Redesigning a minibinder against a HEPN domain-containing protein

The target is a HEPN domain-containing protein from Actinomycetes, and its sequence here may cover just one domain: MDDALTVLRQEFEAAEGSFLLRLRGADLVWDRAAFSRLEQAMRKACKQYEGHDGLPRWMAEGFYYASHFVAEWTSHPNFPRPEPVQYYEDCLERLRDLADWFFYGWHAYQEPHVWQDL

The starting design is a helical minibinder of 92 residues: SVSFSNLSKEEQRQRIIDFMFEIILEAQKILATDLSDDEKVEKLEDLIREAMEKAGIGDFFISFLNFLKENLGGKGDVEKIIEELVKFFRIR

Computed backbone of the complex, before any changes:
Amino acid sequence: MDDALTVLRQEFEAAEGSFLLRLRGADLVWDRAAFSRLEQAMRKACKQYEGHDGLPRWMAEGFYYASHFVAEWTSHPNFPRPEPVQYYEDCLERLRDLADWFFYGWHAYQEPHVWQDL
Amino acid sequence: SVSFSNLSKEEQRQRIIDFMFEIILEAQKILATDLSDDEKVEKLEDLIREAMEKAGIGDFFISFLNFLKENLGGKGDVEKIIEELVKFFRIR
Repeated sequence: MDDALTVLRQEFEAAEGSFLLRLRGADLVWDRAAFSRLEQAMRKACKQYEGHDGLPRWMAEGFYYASHFVAEWTSHPNFPRPEPVQYYEDCLERLRDLADWFFYGWHAYQEPHVWQDL
Repeated sequence: SVSFSNLSKEEQRQRIIDFMFEIILEAQKILATDLSDDEKVEKLEDLIREAMEKAGIGDFFISFLNFLKENLGGKGDVEKIIEELVKFFRIR
């Protein structure tokens, strides 16, 4: 697997096969495997940057965009949202939680906390 | 409906998102046809012009065509044109 920052760079640049590109392309597809790769890379980046006072702009832009755009786009009546609804809602919550973690430098969950795979 | 320029920023964005879904869904139908690639592109461009007029954003059409020429150099297909439309409206 590419390191987390390489995965994030490809995703935030909407490279071929990226989750964000497939979400808004002609297919209108929620690619679960691509989401999982994005989520894992975002989580690793949050961990890496916890002690940092400065954040790269390209990462900040990407975390903000992913946590806002996905919900905005996929809430459209004509988007074929993934089933079950709980999985979809968990994914949206995860993106918000990861963006919060990235920007604050810590996550809000009490330890021990298990980040359930999505 | 209400003039696009008089809408709030949030309303403008929603109007653009609704327009984009209309284009994407109609483009899927165009892609499923037996038309040539050139004919599919012509139908898509007509669709975009008509949908922009319907959405109250018809003034963007000429600018979009110029954007397409700059970025695709006349070598577009339906999927590439949709990608450029996404870029044009900064949906990213």

The binder sits mainly on its helix 1. Its I17, M20, F21 and I24 gather around the target's W73, with F21 also reaching L28, H76, N78 and F79. Along the same helix, R13 forms a salt bridge with target E72, D18 hydrogen-bonds to target H76, and Q28 to the backbone of target A26. At the binder's far end, V86 meets target R24, and the tail lies against target Y65 and F69.

All structures and binding outcomes here are computed, and none has been checked by experiment. Each step is compared with the working design, the best one so far.

Step 1. R92G, at the tip of the tail, is expected to enhance affinity. The arginine lay against target Y65 and made hydrogen bonds involving target F12 and R24, whereas glycine only grazes R24 and F69. Lost contacts do not explain a gain, though removing a positive charge near target R24 may help in this pose. G92 enters the working design.

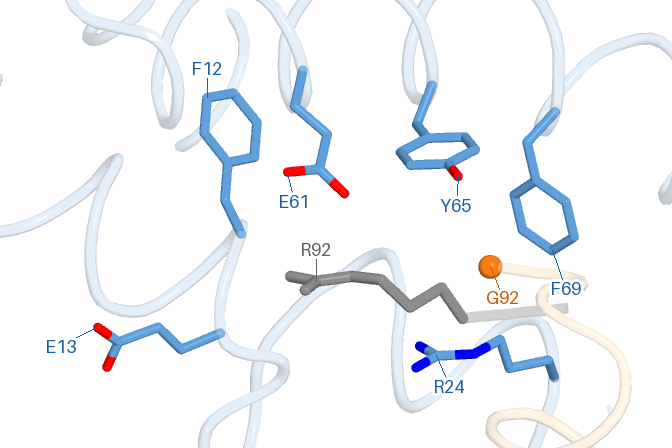
R92G near target F12, R24, Y65 and F69, with the old side chain in gray, the new one in orange and target residues in blue. Here and below, any dashes link polar atoms that lie close in one sampled model; some don't hold up in repeat predictions, and the text doesn't count them.

Step 2. With F88L in helix 4, computed binding goes down. The phenylalanine had no stable target contact, and leucine just brushes target G25. Meanwhile binder E83, V86 and I91 lose their contacts with target L21, R24 and F69, respectively, suggesting that the smaller side chain unsettles this end of the binder. F88 stays.

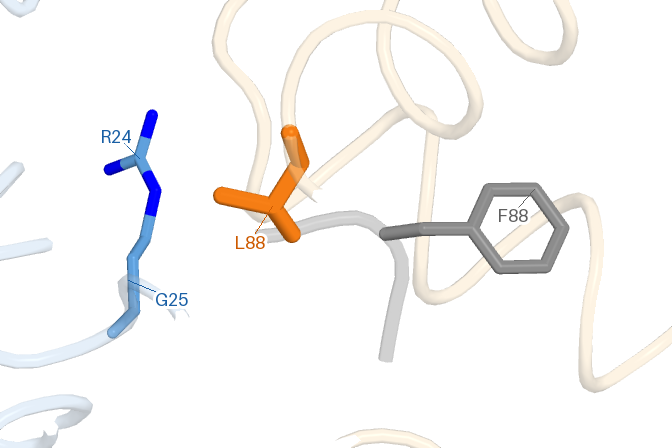
F88L beside target R24 and G25, with the old binder overlaid on the new pose.

Step 3. F21H+G92D, in helix 1 and the tail, is expected to reduce affinity sharply. The variant cannot be placed reliably on the target. Histidine is smaller and more polar than the ring that filled the space among target L28, W73 and F79, but the new charge on the tail could also contribute. Both replacements are dropped.

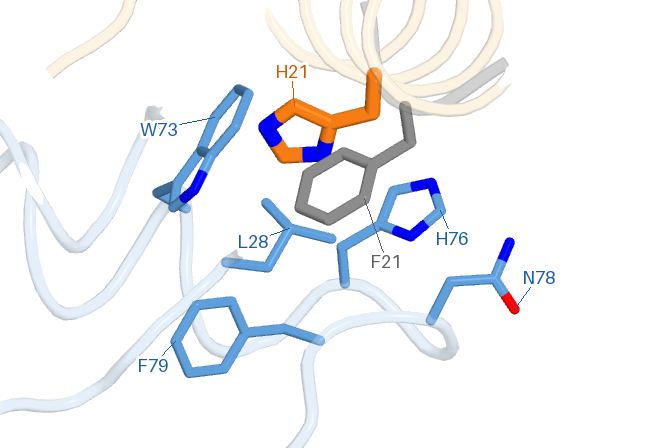
F21H among target L28, W73, H76, N78 and F79, with the variant overlaid on the earlier pose.

Step 4. The modelled interaction gets much weaker with M20Y+I82Q, in helices 1 and 4. No dependable pose emerges. M20 rested against target W73 and I82 against target A26, so a rigid ring may crowd the first site, or an amide may suit the nonpolar second one poorly. Neither is kept.

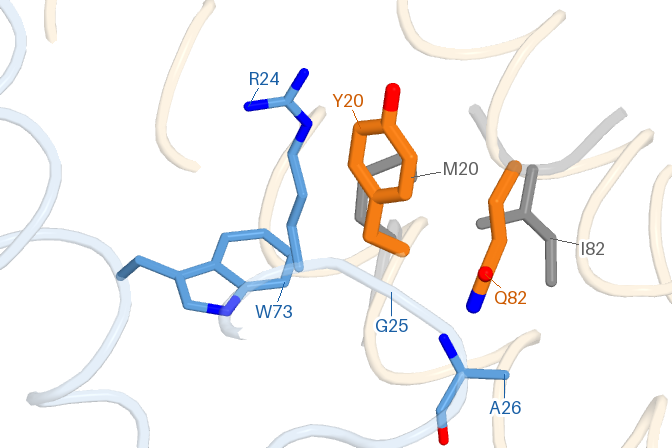
M20Y+I82Q with target R24, G25, A26 and W73.

Step 5. I17Y+G92V, in helix 1 and the tail, sends computed binding far down. Tyrosine touches target E72 and W73 just as isoleucine did, while valine gives up the glycine's faint contacts. These small differences do not account for so large a loss. The working design is unchanged.

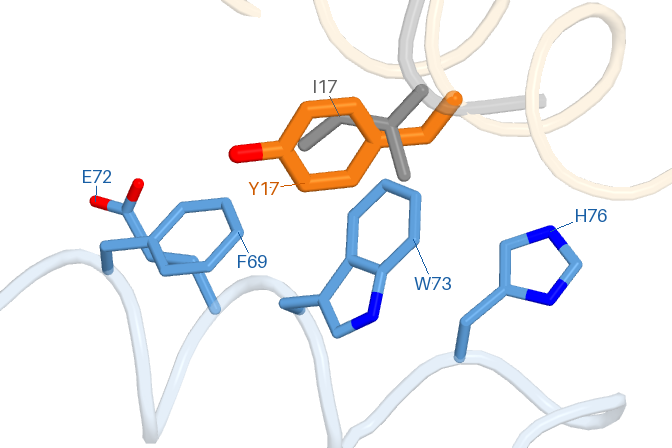
I17Y next to target F69, E72, W73 and H76.

Step 6. F21Y+L25N, both in helix 1, is expected to reduce affinity greatly. Tyrosine keeps the phenylalanine's neighbors and adds hydrogen bonding to target W73. Asparagine, however, loses the leucine's contact with target N78, and binder E83 leaves target L21. The new bonding evidently does not offset the pair's costs, and the pair is discarded.

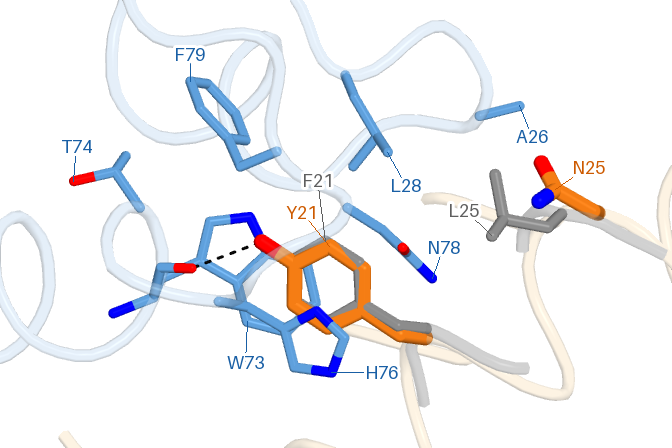
F21Y+L25N with target L28, W73, H76, N78 and F79.

Step 7. With Q14K+I24T, also in helix 1, the modelled interaction gets far weaker, and its geometry becomes uncertain. Q14 only skimmed target H76, whereas I24 nestled among target A26, L28 and W73. A smaller, polar threonine in that hydrophobic patch is the likelier cause, although the lysine is not tested separately. Both are set aside.

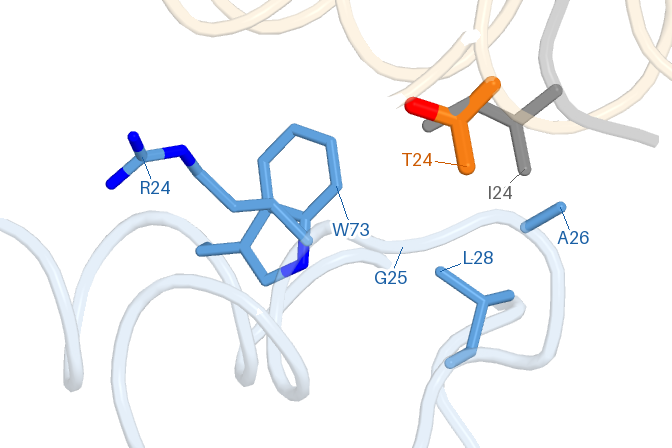
I24T near target A26, L28 and W73.

Step 8. Computed binding goes down with M20I+F21Y in helix 1. Isoleucine still meets target W73, and tyrosine again hydrogen-bonds to it, but binder E83 and V86 lose target L21 and R24. Both tyrosine variants fall short, hinting that a hydroxyl is unhelpful here, though each carries a second replacement. M20 and F21 remain.

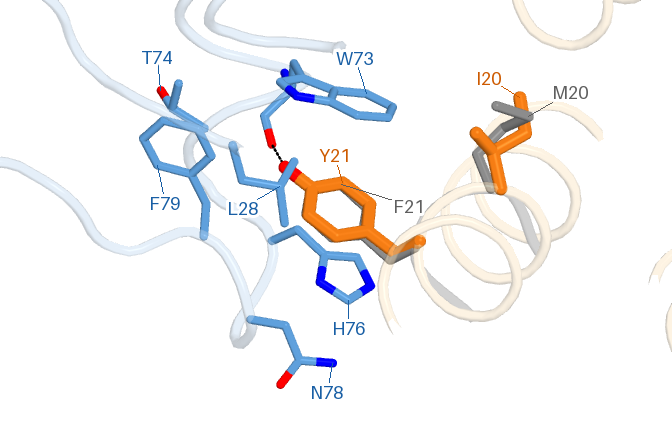
M20I+F21Y with target L28, W73, H76 and F79.

Step 9. F88L+I91V, in helix 4 and the tail, makes the modelled interaction stronger. The pose shifts, and L88 settles against target R24 and G25, while residue 91 trades target F69 and W73 for L21. Binder E83 and V86 lose their contacts, but helix 3 joins in: F67 covers target F69 and W73, and N71 hydrogen-bonds to target Y65. Since F88L alone was unfavorable, the shorter valine probably permits this new seating, though it is not tested without L88. Both enter the working design.

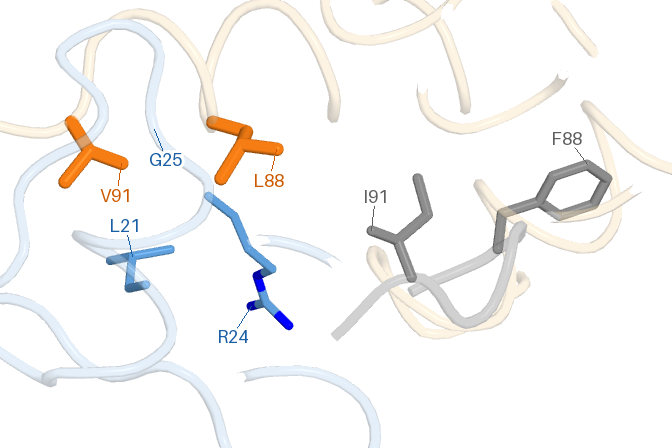
F88L+I91V with target L21, R24 and G25, the old binder overlaid on the new pose.

Step 10. A steep drop in computed binding follows R13L+F67V, in helices 1 and 3. There is no trustworthy pose to inspect. Leucine cannot reproduce the salt bridge to target E72, and valine has less reach than the ring that lay on target F69 and W73. Either loss could matter, and neither replacement is retained.

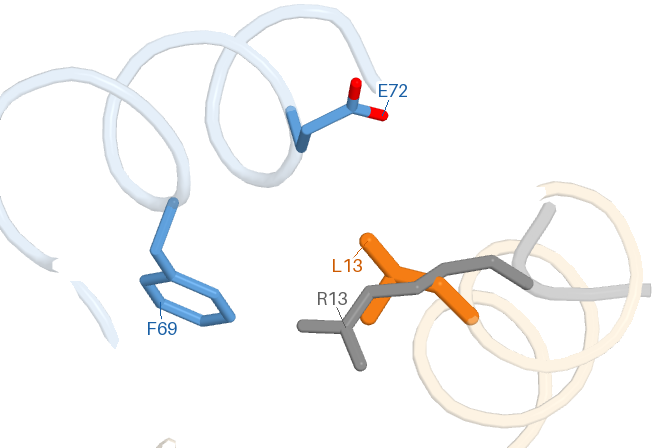
R13L beside target E72 and F69.

Step 11. Q28K+V91A, in helix 1 and the tail, is expected to reduce affinity substantially. Lysine preserves the hydrogen bond to the backbone of target A26, but alanine no longer reaches target L21. The binder moves, pulling F67 off target F69 and W73 and loosening R13 against target E72. Position 91 may need some bulk, although the new charge could share the blame. Q28 and V91 stay.

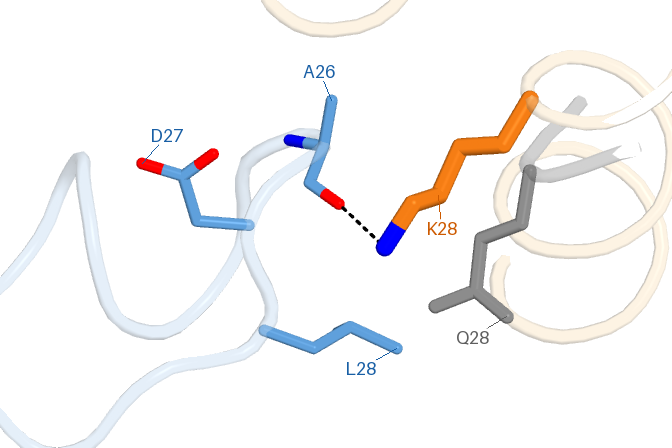
Q28K beside target A26, D27 and L28.

Step 12. The modelled interaction gets much weaker with D18N+F67M, in helices 1 and 3, and the binder's placement is unresolved. Asparagine removes the charge from the partner of target H76, and methionine puts a flexible chain where a flat ring met target F69 and W73. The two effects cannot be separated, and the variant is dropped.

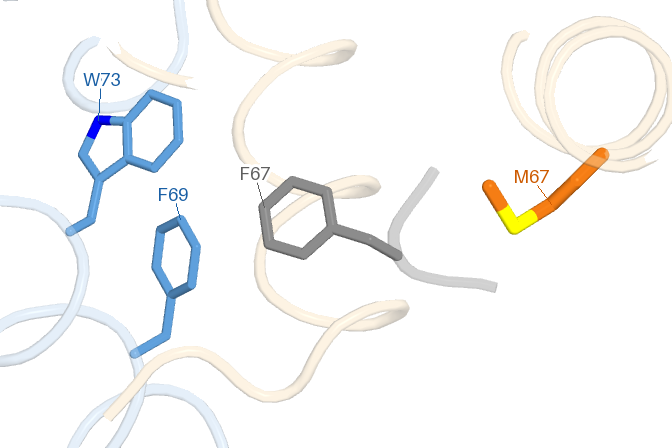
F67M near target F69 and W73, with the variant overlaid on the earlier pose.

Step 13. For D18L+N71Q, again in helices 1 and 3, computed binding falls a long way. No convincing complex forms in the model. Leucine's side chain cannot hydrogen-bond to target H76, and the longer glutamine may misplace the amide that bonded to target Y65 beside R24. The working design stands.

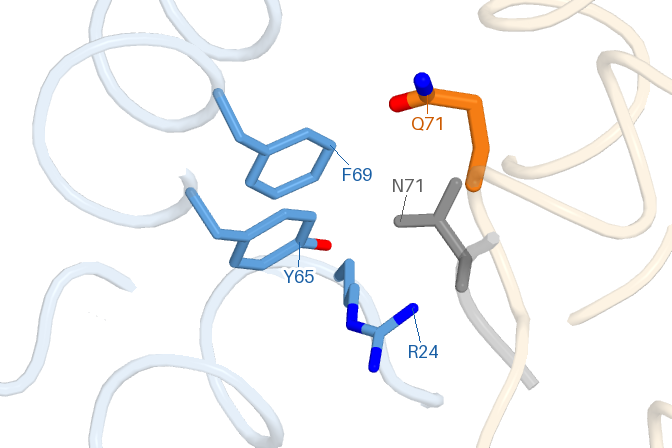
N71Q among target R24, Y65 and F69.

Step 14. L31P+F67K, in helices 1 and 3, is expected to reduce affinity severely. Proline loses a light touch on target A26 and may distort the helix, while lysine abandons target F69 and W73. In the shifted pose, binder Q28 and V86 gain contacts, but N71, L88 and F89 lose theirs with target Y65, R24 and A26, respectively. Neither replacement goes forward.

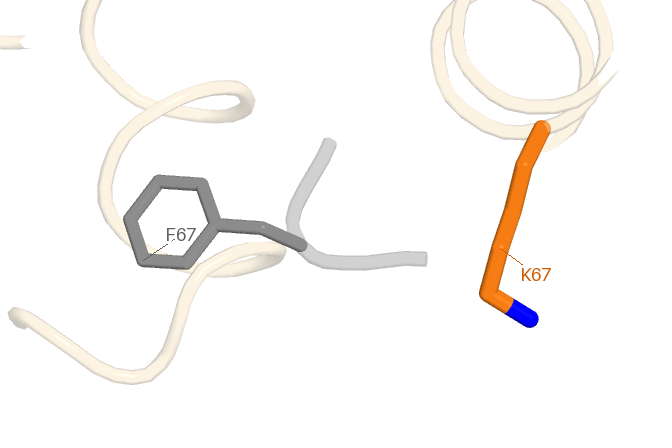
F67K, with the old binder overlaid on the new pose and no target residue close enough to draw.

Step 15. Computed binding goes up with G74L+G92R, in the loop after helix 3 and the tail. Neither glycine held the target, nor does L74, but R92 makes a salt bridge with target D27 and a backbone hydrogen bond to target R22. Binder L72 gains target R24, N71 now bonds to Y65 through its backbone, and F67 leaves F69. The arginine removed in step 1 plausibly helps now because the reseated tail finds an acidic partner, though L74 may contribute indirectly. Both join the working design.

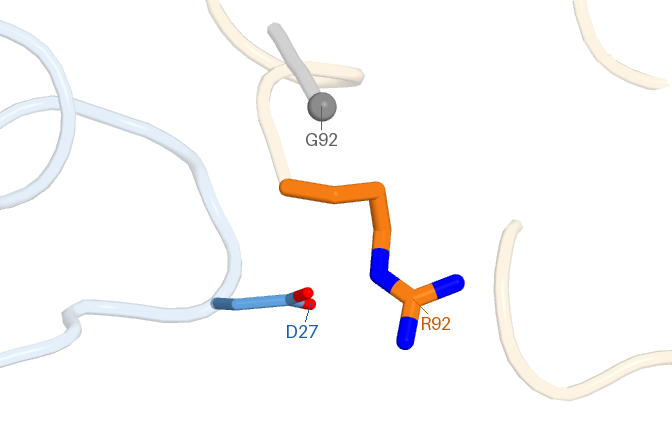
G92R beside target D27.

Step 16. With Q28M alone, in helix 1, the modelled interaction gets far weaker. Methionine touches target L28 but cannot make the glutamine's hydrogen bond to the A26 backbone. Binder F67 regains target F69, yet I24 loses target A26, F89 loses its backbone bond to A26, and L88 leaves target R24. The amide appears to hold this target loop in register, so Q28 is kept.

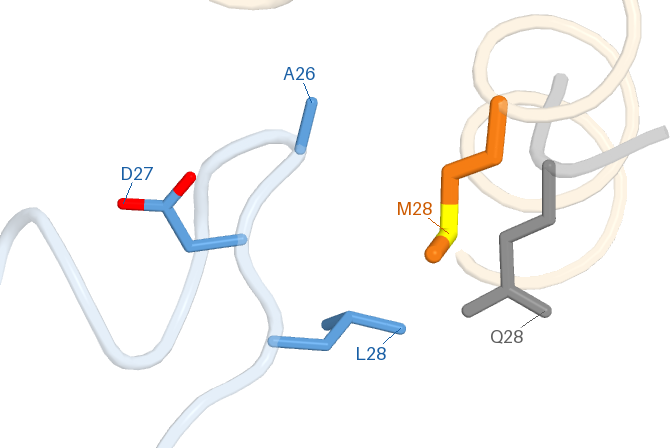
Q28M with target A26, D27 and L28.

Step 17. F21L+L88M, in helices 1 and 4, lowers computed binding drastically and leaves the pose in doubt. Leucine is hydrophobic but probably too small to span target L28, W73, H76, N78 and F79 as the ring did. Methionine may also fit less well against target R24 and G25. Both are discarded.

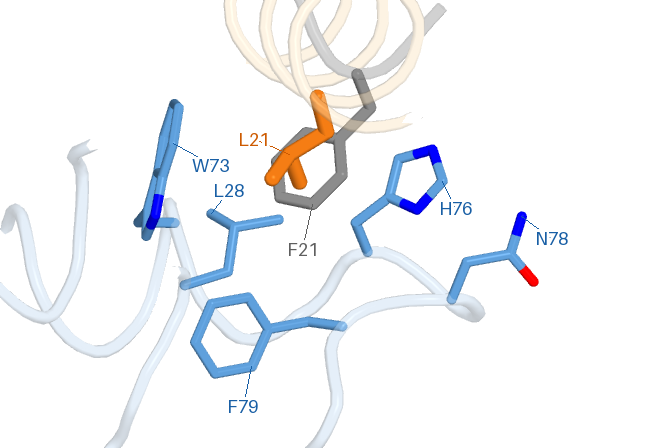
F21L among target L28, W73, H76, N78 and F79.

Step 18. A large reduction in affinity is expected for D18N+V91R, in helix 1 and the tail. The hydrogen bond to target H76 fades to a glancing contact, and arginine loses the valine's hold on target L21 and R22. The binder shifts, breaking the links from its N71, L88 and F89 to target Y65, R24 and A26. A long, positive side chain may be unwelcome near the target's arginines, but D18N could also be responsible. Neither is adopted.

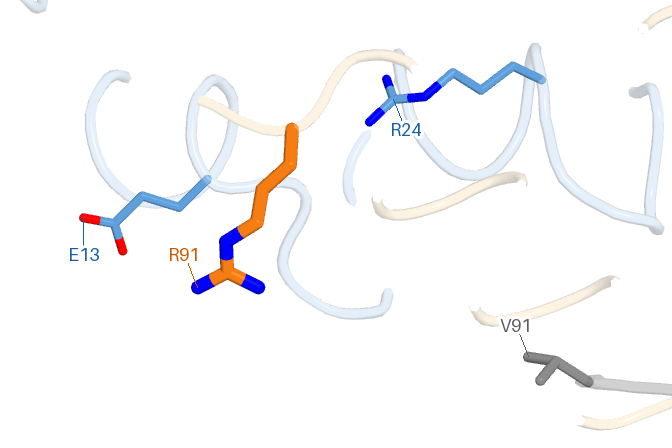
V91R with target E13 and R24, the old binder overlaid on the new pose.

Step 19. The modelled interaction gets weaker with F89M+V91S, in helix 4 and the tail. Methionine still touches target A26, but the backbone hydrogen bond there disappears. Serine leaves target L21 and R22 and merely grazes D27. Binder F67 recovers target F69, apparently too little to compensate, and the working design is retained.

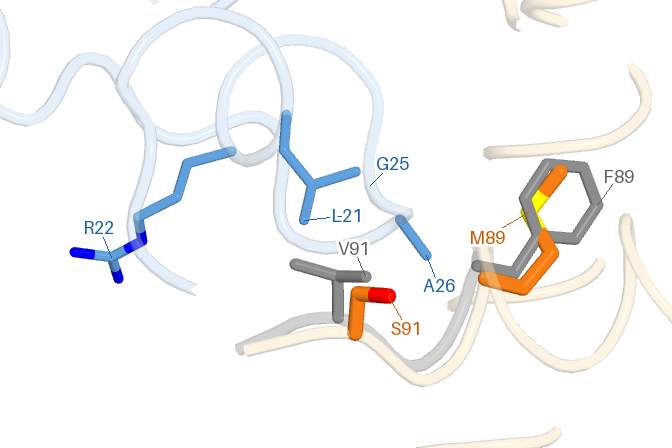
F89M+V91S with target L21, R22, G25 and A26.

The best design overall comes from step 15 and carries G74L+F88L+I91V, with R92 restored. Its interface is modelled with confidence, and its predicted binding is far stronger than at the start: SVSFSNLSKEEQRQRIIDFMFEIILEAQKILATDLSDDEKVEKLEDLIREAMEKAGIGDFFISFLNFLKENLGLKGDVEKIIEELVKLFRVR

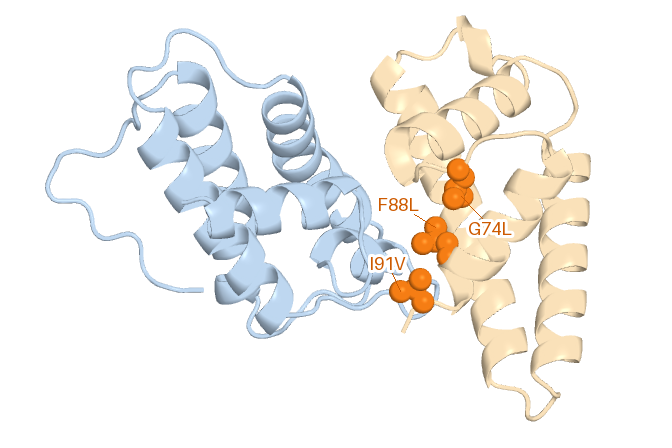
The final complex, with the target in pale blue, the binder in pale orange and side chains that differ from the start as orange spheres.

Against this target, the predictions favor a hydrophobic face around target W73, built from binder I17, M20, F21 and I24 and joined by the ring of F67. Phenylalanine at 21 reaches across to target L28 and F79, with L25 alongside on N78. Polar partners belong at the rim: R13 for target E72, D18 for H76, N71 for Y65, and a hydrogen-bond donor at 28 for the A26 backbone, where glutamine clearly outperforms methionine.

Along the target's stretch from L21 to D27, the predictions favor leucine at binder 88 together with a compact, nonpolar valine at 91, supported by L72 and F89. Arginine at 92 is favored in the pose where it reaches target D27. They argue against shrinking or adding polarity to the hydrophobic face, removing the rim's charges, or putting a tiny or charged residue at 91, although most of that evidence comes from paired replacements.